# Side-chain substitutions in a nanobody designed against an Agathobacter Hpt domain-containing protein

Target, an Hpt domain-containing protein from Agathobacter: MNEIERLREKGCHVDEAIARCGGDDAFYLELVQLALAKERYEGIKLLLETKNYKGAFEAAHALKGVVINLSLTPMEQIAIDMTEKLRPQQPVDLSEDLTALLQWRDSLEACM

Starting nanobody binder, numbered sequentially along the chain: QVQLVESGGGLVQPGGSLRLSCAASGFFFFFLSINWYRQVPGQGLEWVTSIDTNGKTEYADSVKGRFTVSRDNPKSTVSLQMNSLKPEDTGVYYCMADFKTKSKREHWGQGTQVTVSS

Predicted complex (target, then binder):
């Protein structure tokens, strides 16, 4: 079973995203690797830990765009919810959101 | 498909300012580092500035302190604010988008003319 099939079995709507990539499976997978790069998620965690809610909102907004455009479906609602909770740029507890996000990131990375 | 459209060029006196815009179409904007290059008359293309997906910026020495690049992710645009313009800034300014992937995929706009003339 290849990476595309493993992602699909995890619930990702990969056919929609591959179509947006011009049918290029390899290019789609390169973008998925960029989207799942651990530094992105550790960066969001650090912004929250240091109470930089403006930076955290901007990072969550970018993550939402990335996961939706690549149809990383199990992460989409989590990213949407985090973005909306951060939109006021005020203190907010995202520990459950971040835990779920990181678990799905790790699960999808294992498909790669 | 990534498509890039530059705008905002024109004729300006030395010491003046212009603001260039690079509008990206297509769904890939969130993956793109955006670069500005210029074609100066009698010279090849030279790199001017870059802004990555995280908003980190770099500038050529010849424009540091005068030019500012910024990124508006919701609008899928990058702006280049050019202040204290000099005749040597005259040229065609291109935006170029790069995914920074192994397969390297560069996308170029059509260019916008900037003329600094006394």
């Amino acid at each position: 079973m290849n990476e595309i099939e493993r992602l699909r079995e995890k619930g990702c709507h990969v056919d929609e995203a591959i179509a947006r990539c011009g049918g290029d499976d390899a290019f789609y997978l390169e973008l998925v690797q960029l989207a799942l790069a651990k530094e992105r998620y550790e960066g969001i965690k650090l912004l929250l830990e240091t109470k930089n809610y403006k930076g955290a909102f901007e990072a969550a907004h970018a993550l939402k765009g990335v996961v939706i455009n690549l149809s990383l479906t199990p992460m989409e609602q989590i990213a949407i919810d985090m973005t909306e909770k951060l939109r006021p740029q005020q203190p907010v507890d995202l520990s459950e959101d971040l835990t779920a996000l990181l678990q799905w990131r790790d699960s999808l990375e294992a498909c790669m | 498909q990534v498509q890039l459209v530059e705008s905002g060029g024109g004729l300006v006196q030395p010491g003046g300012s212009l603001r260039l815009s690079c509008a990206a179409s297509g769904f890939f904007f969130f993956f793109l580092s955006i670069n500005w290059y210029r074609q100066v008359p009698g010279q090849g293309l030279e790199w001017v500035t870059s802004i990555d997906t995280n908003g980190k910026t770099e500038y050529a020495d010849s424009v540091k302190g005068r030019f500012t690049v910024s990124r508006d992710n919701p609008k899928s645009t990058v702006s280049l604010q050019m202040n204290s313009l000099k005749p040597e800034d005259t040229g065609v300014y291109y935006c170029m988008a790069d995914f920074k992937t192994k397969s390297k995929r560069e996308h170029w706009g059509q260019g916008t003319q900037v003329t600094v003339s006394s």

All structures and changes in binding described here were computed, not measured.

## 1. Binder position 54

With tyrosine in place of Asn54, in CDR2, predicted affinity stood about level with that of the starting design. The asparagine had made no stable contact, whereas the tyrosine ring lay against the target's Glu39 and Arg40. The added contact brought no clear benefit, and the starting design remained the current lead.

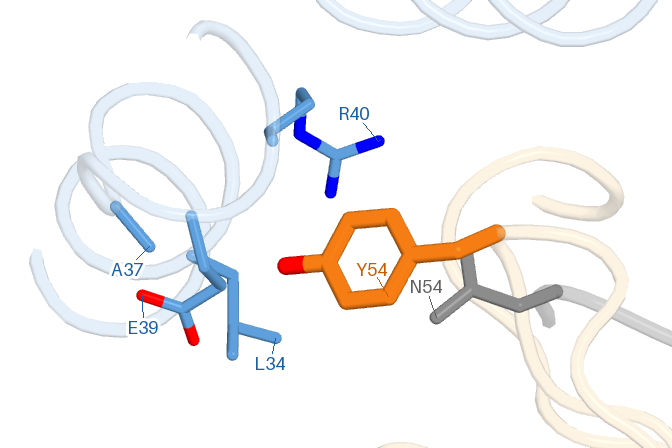
Tyrosine in place of Asn54 near the target's Glu39 and Arg40, with the old side chain in gray, the new one in orange and target residues in blue. The close-ups each come from a single predicted structure, whose polar contacts are dashed; the text goes by what most predictions agree on, which may be fewer bonds.

## 2. Binder positions 54, 56 and 101

Tyrosine in place of Asn54, arginine in place of Lys56 and valine in place of Thr101 together favored binding in the model. Tyr54 again met the target's Glu39 and Arg40. Arg56 formed a salt bridge with Glu39, where lysine had made no lasting contact. In CDR3, Val101 kept threonine's contacts with the target's Glu30 and Leu34 while exchanging a hydroxyl for a methyl group. Either the charge pair or the more hydrophobic surface could have helped, but this step did not separate them. All three substitutions entered the current lead.

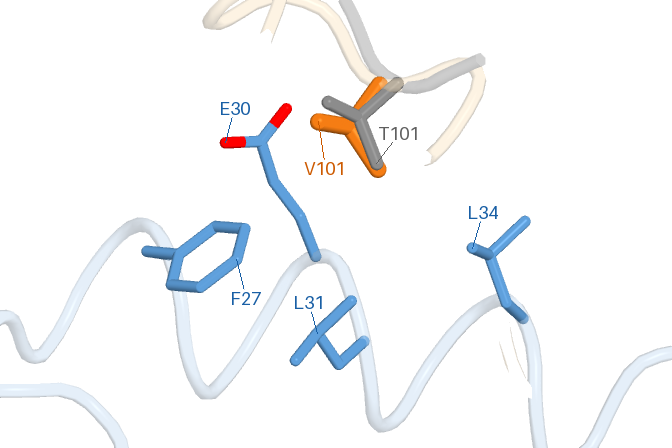
Valine in place of Thr101, with the target's Phe27, Glu30, Leu31 and Leu34.

## 3. Binder positions 31, 54 and 99

With leucine in place of Phe31, aspartate in place of Tyr54 and tryptophan in place of Phe99, the binder's predicted grip loosened. Its new Leu31 kept the target's Leu31 and Val66 as partners and exchanged Leu70 for Leu34, while Trp99 retained contact with the target's Phe27 and Leu31. Asp54 lost both of tyrosine's contacts, and the Arg56 salt bridge disappeared. Repulsion between Asp54 and the target's Glu39 was one possible cause. The variant was set aside.

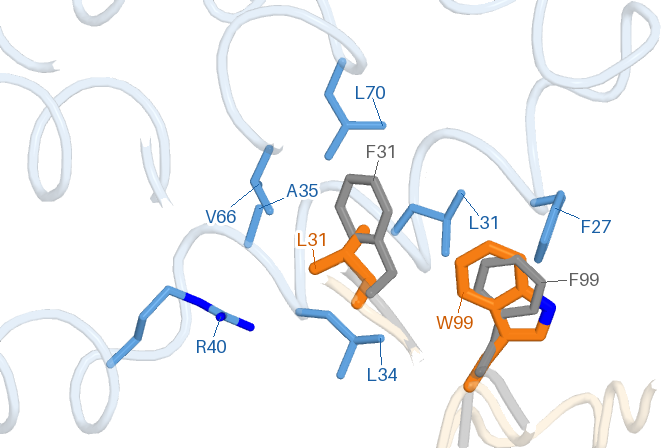
Leucine in place of Phe31 and tryptophan in place of Phe99, with the target's Phe27, Leu31, Leu34 and Val66.

## 4. Binder positions 30, 31 and 105

After lysine in place of Phe30, leucine in place of Phe31 and tyrosine in place of Arg105, computed binding was far weaker. The complex could not be modelled reliably, so the new contacts were unknown. In the current lead, Phe30 rested on the target's His61, Ala62 and Gly65, and Arg105 formed a salt bridge with its Asp24. Tyrosine could not supply that charge, although no single substitution could be blamed. None was kept.

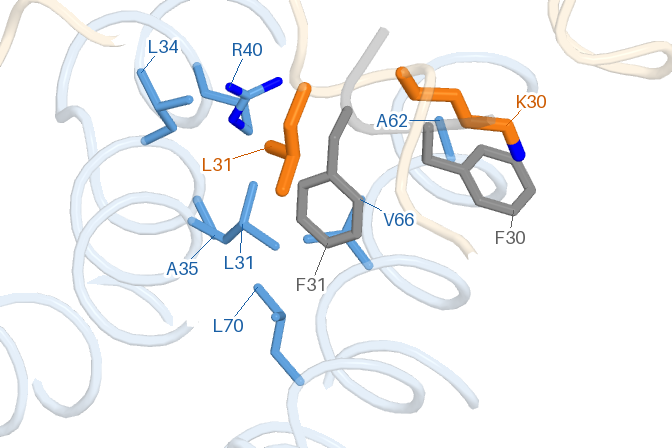
Lysine in place of Phe30 and leucine in place of Phe31, with the target's Leu31, Leu34, Ala62 and Val66.

## 5. Binder position 31

With only leucine in place of Phe31, affinity was estimated to be far higher than that of the current lead. This CDR1 side chain had touched the target's Leu31, Val66 and Leu70, and now touched Leu31, Leu34 and Val66. The binder's Phe28 gained contacts with the target's Arg20 and Asn69, and took over a backbone hydrogen bond to Asn69 from the binder's Phe27.

The smaller, branched leucine probably fitted this hydrophobic helical surface better and let the loop settle. The result also suggested that the losses in steps 3 and 4 came from the accompanying substitutions. Leucine was carried forward.

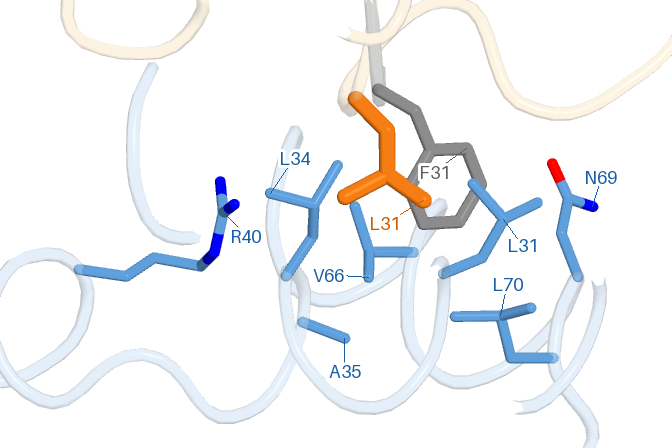
Leucine in place of Phe31, with the target's Leu31, Leu34, Val66 and Leu70.

## 6. Binder positions 27, 28 and 56

For glutamine in place of Phe27, histidine in place of Phe28 and tryptophan in place of Arg56, the prediction was a sharp deterioration in binding. Gln27 kept the target's Arg20 as a partner but lost Asn69. His28 hydrogen-bonded to Asn69 and still touched the target's Leu31, but gave up Arg20, Cys21 and Leu70. Trp56 made no stable contact, though arginine had by then only grazed Glu39. Replacing two hydrophobic CDR1 rings with polar groups was a plausible cause, and the current lead was retained.

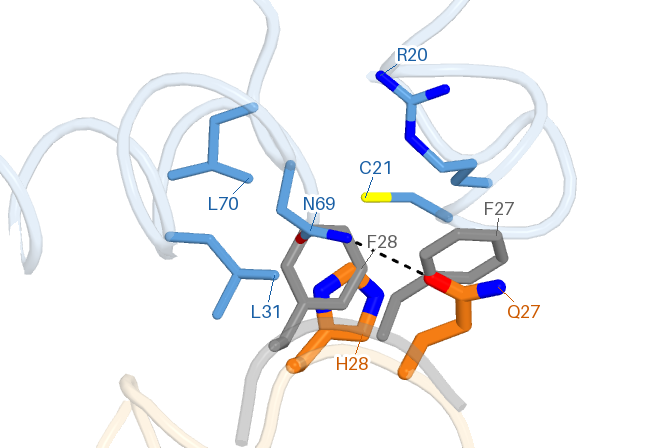
Glutamine in place of Phe27 and histidine in place of Phe28, with the target's Arg20, Cys21, Asn69 and Leu70.

## 7. Binder position 30

With aspartate in place of Phe30, predicted affinity rose above that of the current lead. Phenylalanine had covered the target's Ala62 and Gly65, whereas aspartate touched only Ala62, and the binder's Phe28 lost its backbone hydrogen bond to Asn69. These contacts did not explain the gain, but a large ring was evidently unnecessary here. Asp30 joined the current lead.

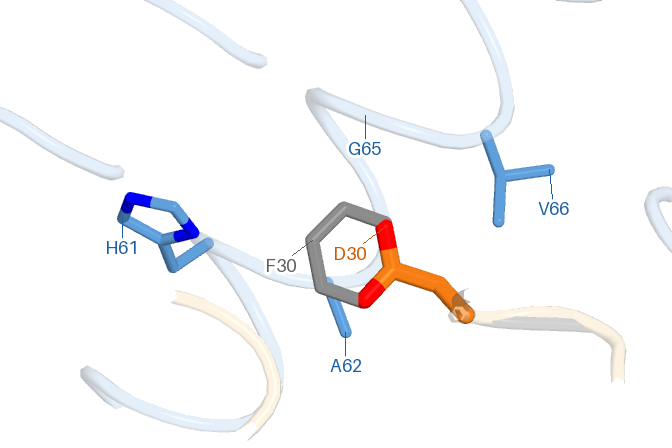
Aspartate in place of Phe30, with the target's His61, Ala62, Gly65 and Val66.

## 8. Binder position 103

Lysine in place of Ser103, in CDR3, disfavored binding in the model. Serine had hydrogen-bonded to the target's Glu30 through both backbone and side chain. Lysine scarcely reached that glutamate despite its opposite charge, suggesting that the site depended on a short, well-placed hydrogen-bond donor. Serine was retained.

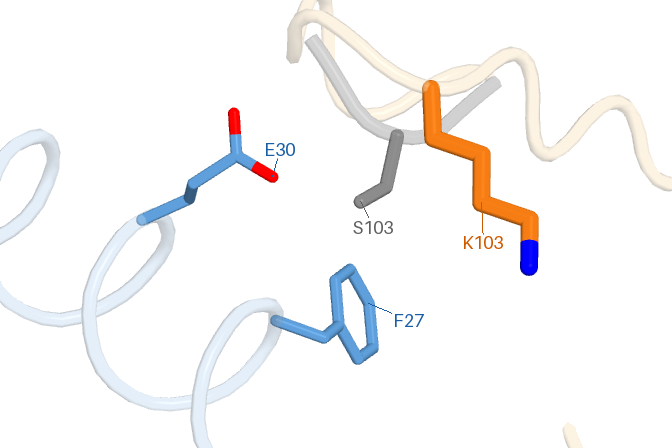
Lysine in place of Ser103, with the target's Phe27 and Glu30.

## 9. Binder position 103

The modelled grip loosened with leucine in place of Ser103. Leucine preserved the backbone hydrogen bond to the target's Glu30 and packed against its Ala26, Phe27 and Glu30. That packing apparently did not compensate for the missing hydroxyl, and the current lead was unchanged.

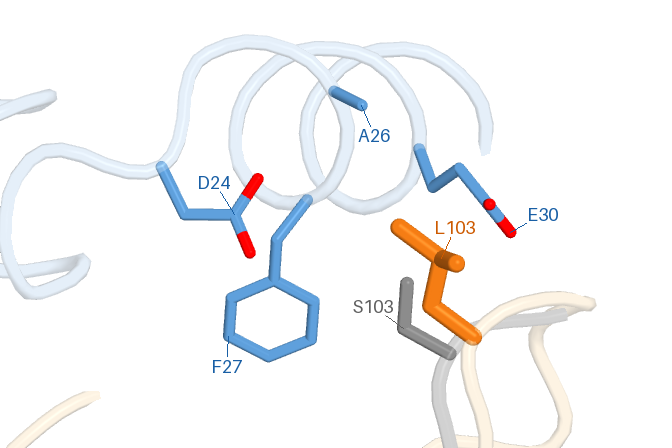
Leucine in place of Ser103, with the target's Ala26, Phe27 and Glu30.

## 10. Binder position 103

Predicted binding with tyrosine in place of Ser103 was far weaker. Both hydrogen bonds to the target's Glu30 vanished, leaving only marginal contact. Tyrosine also carries a hydroxyl, but its ring probably held that group too far from the backbone to serve as serine's had. Serine again stayed.

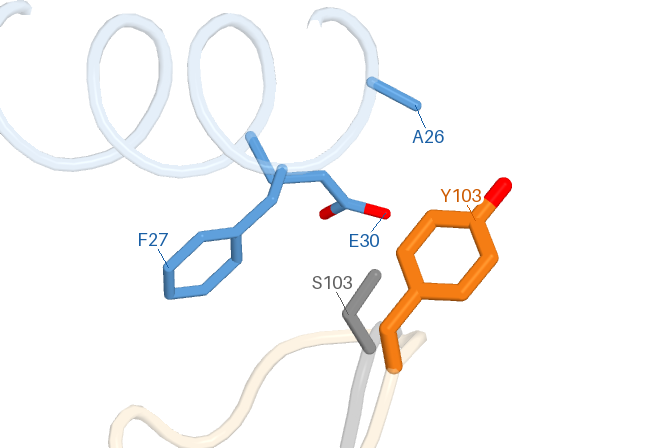
Tyrosine in place of Ser103, with the target's Ala26, Phe27 and Glu30.

## 11. Binder position 28

With tyrosine in place of Phe28, affinity was estimated to be lower than that of the current lead. The ring kept its contacts with the target's Cys21, Leu31, Asn69 and Leu70 and gained a hydrogen bond to the Asn69 backbone, but lost Arg20. As with histidine in step 6, a polar group appeared poorly suited to this largely hydrophobic site. Phenylalanine was kept.

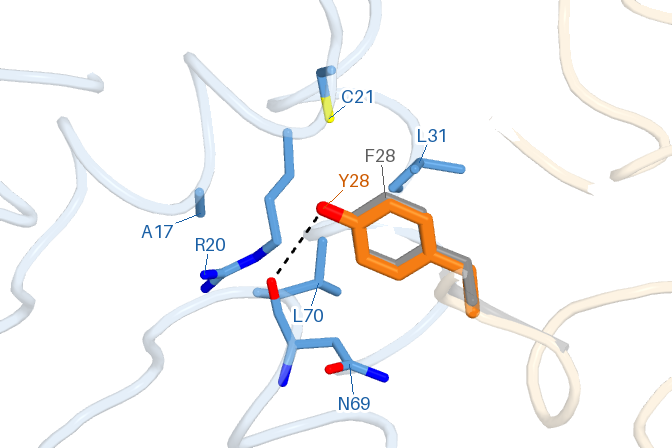
Tyrosine in place of Phe28, with the target's Arg20, Cys21, Leu31, Asn69 and Leu70.

## 12. Binder position 101

For isoleucine in place of Val101, computed binding held roughly steady. Valine by now lay against the target's Phe27 and Glu30, and isoleucine did the same. Both are branched and nonpolar, and the extra carbon seemed to be tolerated without benefit. Valine remained in the current lead.

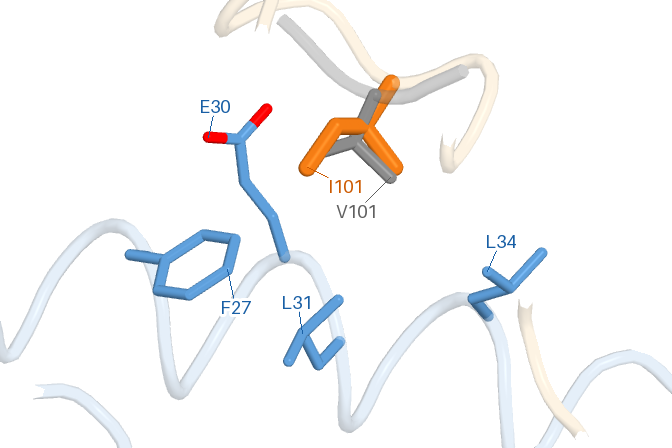
Isoleucine in place of Val101, with the target's Phe27, Glu30, Leu31 and Leu34.

## 13. Binder position 101

With threonine in place of Val101, restoring the original residue, predicted affinity fell below that of the current lead. Threonine hydrogen-bonded to the target's Glu30 and touched Leu34, but lost the target's Phe27. Because the two side chains are similar in shape, this pointed to a preference for a nonpolar group and suggested that valine had contributed in step 2. The reversion was not adopted.

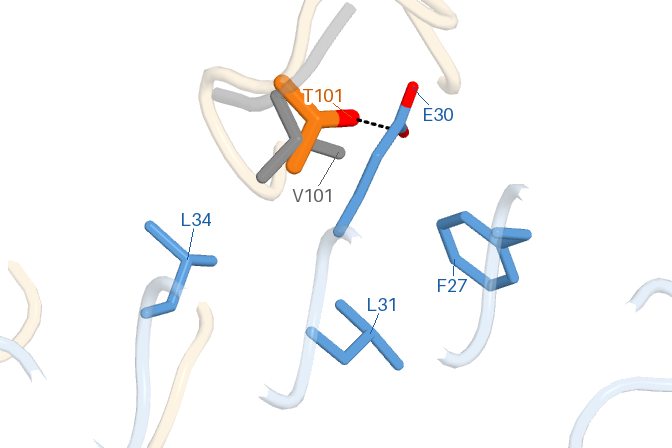
Threonine in place of Val101, with the target's Phe27, Glu30, Leu31 and Leu34.

## 14. Binder position 101

Histidine in place of Val101 strongly disfavored binding in the model. It contacted the target's Glu30 and Leu34 but not its Phe27, and the binder's Ser103 lost its backbone hydrogen bond to Glu30. The larger, polar ring probably disturbed the seating of CDR3, and it was not kept.

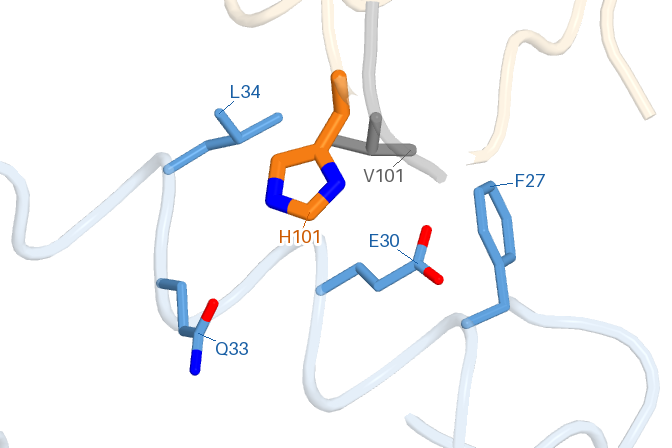
Histidine in place of Val101, with the target's Phe27, Glu30, Gln33 and Leu34.

## 15. Binder positions 27, 99 and 105

With glutamate in place of Phe27, threonine in place of Phe99 and methionine in place of Arg105, the predicted grip loosened greatly. Glu27 still touched the target's Arg20, without forming a salt bridge. Thr99 left the target's Phe27 and Leu31 for Glu30 and Leu34, hydrogen-bonding to the glutamate. Met105 stayed against the target's Phe27 but lost the salt bridge to Asp24.

Elsewhere, the binder's Thr53 lost a hydrogen bond to the target's Arg40, and its Asp30 and Asn73 parted from Ala62. The whole binder appeared to have shifted, though the responsible substitution was not isolated. The current lead stood.

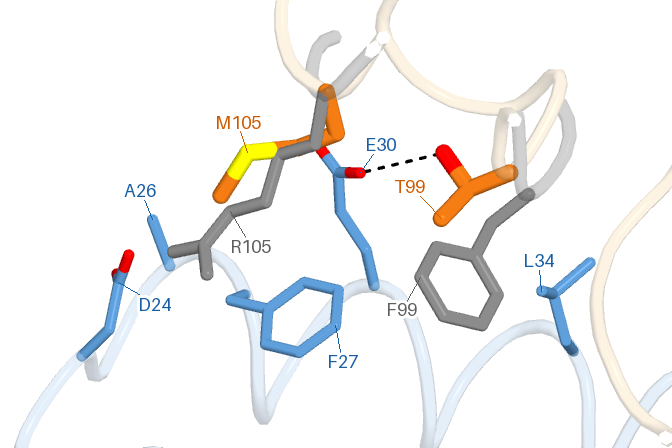
Threonine in place of Phe99 and methionine in place of Arg105 near the target's Asp24, Phe27 and Glu30, with the old binder superimposed on the new pose.

## 16. Binder position 101

Computed binding with tyrosine in place of Val101 was far weaker. The ring left the target's Phe27 and lay against Leu29, Glu30, Gln33 and Met112. The binder's Thr53, Asp30 and Asn73 lost the same contacts as in step 15, suggesting that the bulky side chain was accommodated only by displacing the binder. Valine was retained.

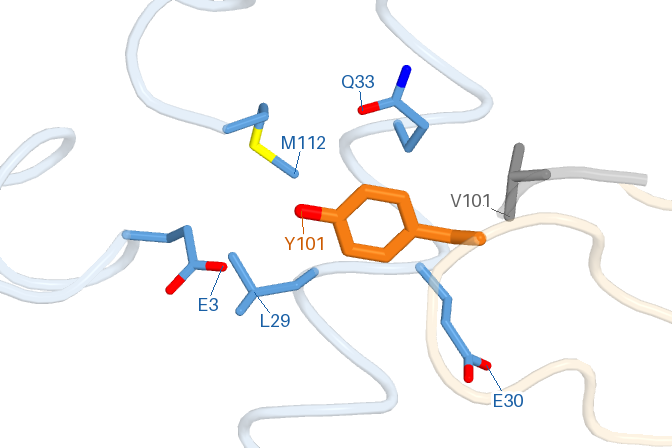
Tyrosine in place of Val101 near the target's Leu29, Glu30, Gln33 and Met112, with the old binder superimposed on the new pose.

## Final design and preferences of the target

The best design came from step 7 and differed from the start by Asp30, Leu31, Tyr54, Arg56 and Val101. Its interface was modelled with confidence, and its predicted binding was far stronger than that of the starting design.

Final sequence: QVQLVESGGGLVQPGGSLRLSCAASGFFFDLLSINWYRQVPGQGLEWVTSIDTYGRTEYADSVKGRFTVSRDNPKSTVSLQMNSLKPEDTGVYYCMADFKVKSKREHWGQGTQVTVSS

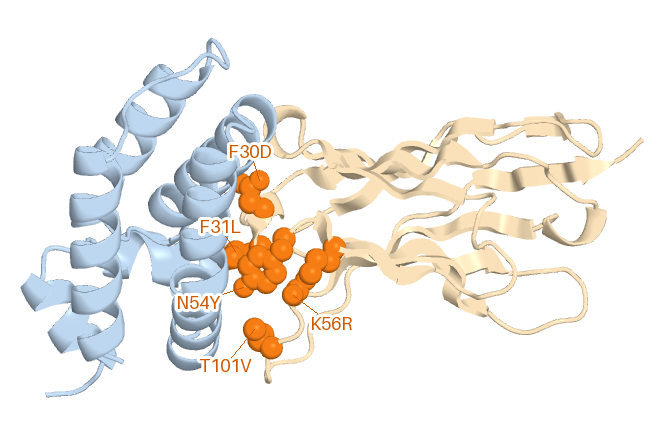
The final complex, with the target in pale blue, the binder in pale orange and side chains that differ from the start as orange spheres.

The predictions favored well-fitted nonpolar side chains against the target's hydrophobic helical surface. These were phenylalanine at binder position 28, against the target's Cys21, Leu31 and Leu70; leucine at 31, against its Leu31, Leu34, Ala35 and Val66; and valine or isoleucine at 101, against its Phe27. At binder position 30, aspartate was preferred to phenylalanine.

Around this core, the predictions favored a small hydrogen-bond donor, serine, at binder position 103 for the target's Glu30. The binder's Phe27 on Arg20, Tyr54 and Arg56 at Glu39, Phe99 on the hydrophobic patch and Arg105 paired with Asp24 also formed part of the best interface, although their individual benefits were not established.

The predictions argued against polar groups at binder positions 28 and 101, rings at 101 and larger side chains at 103, even where these added a hydrogen bond or more packing.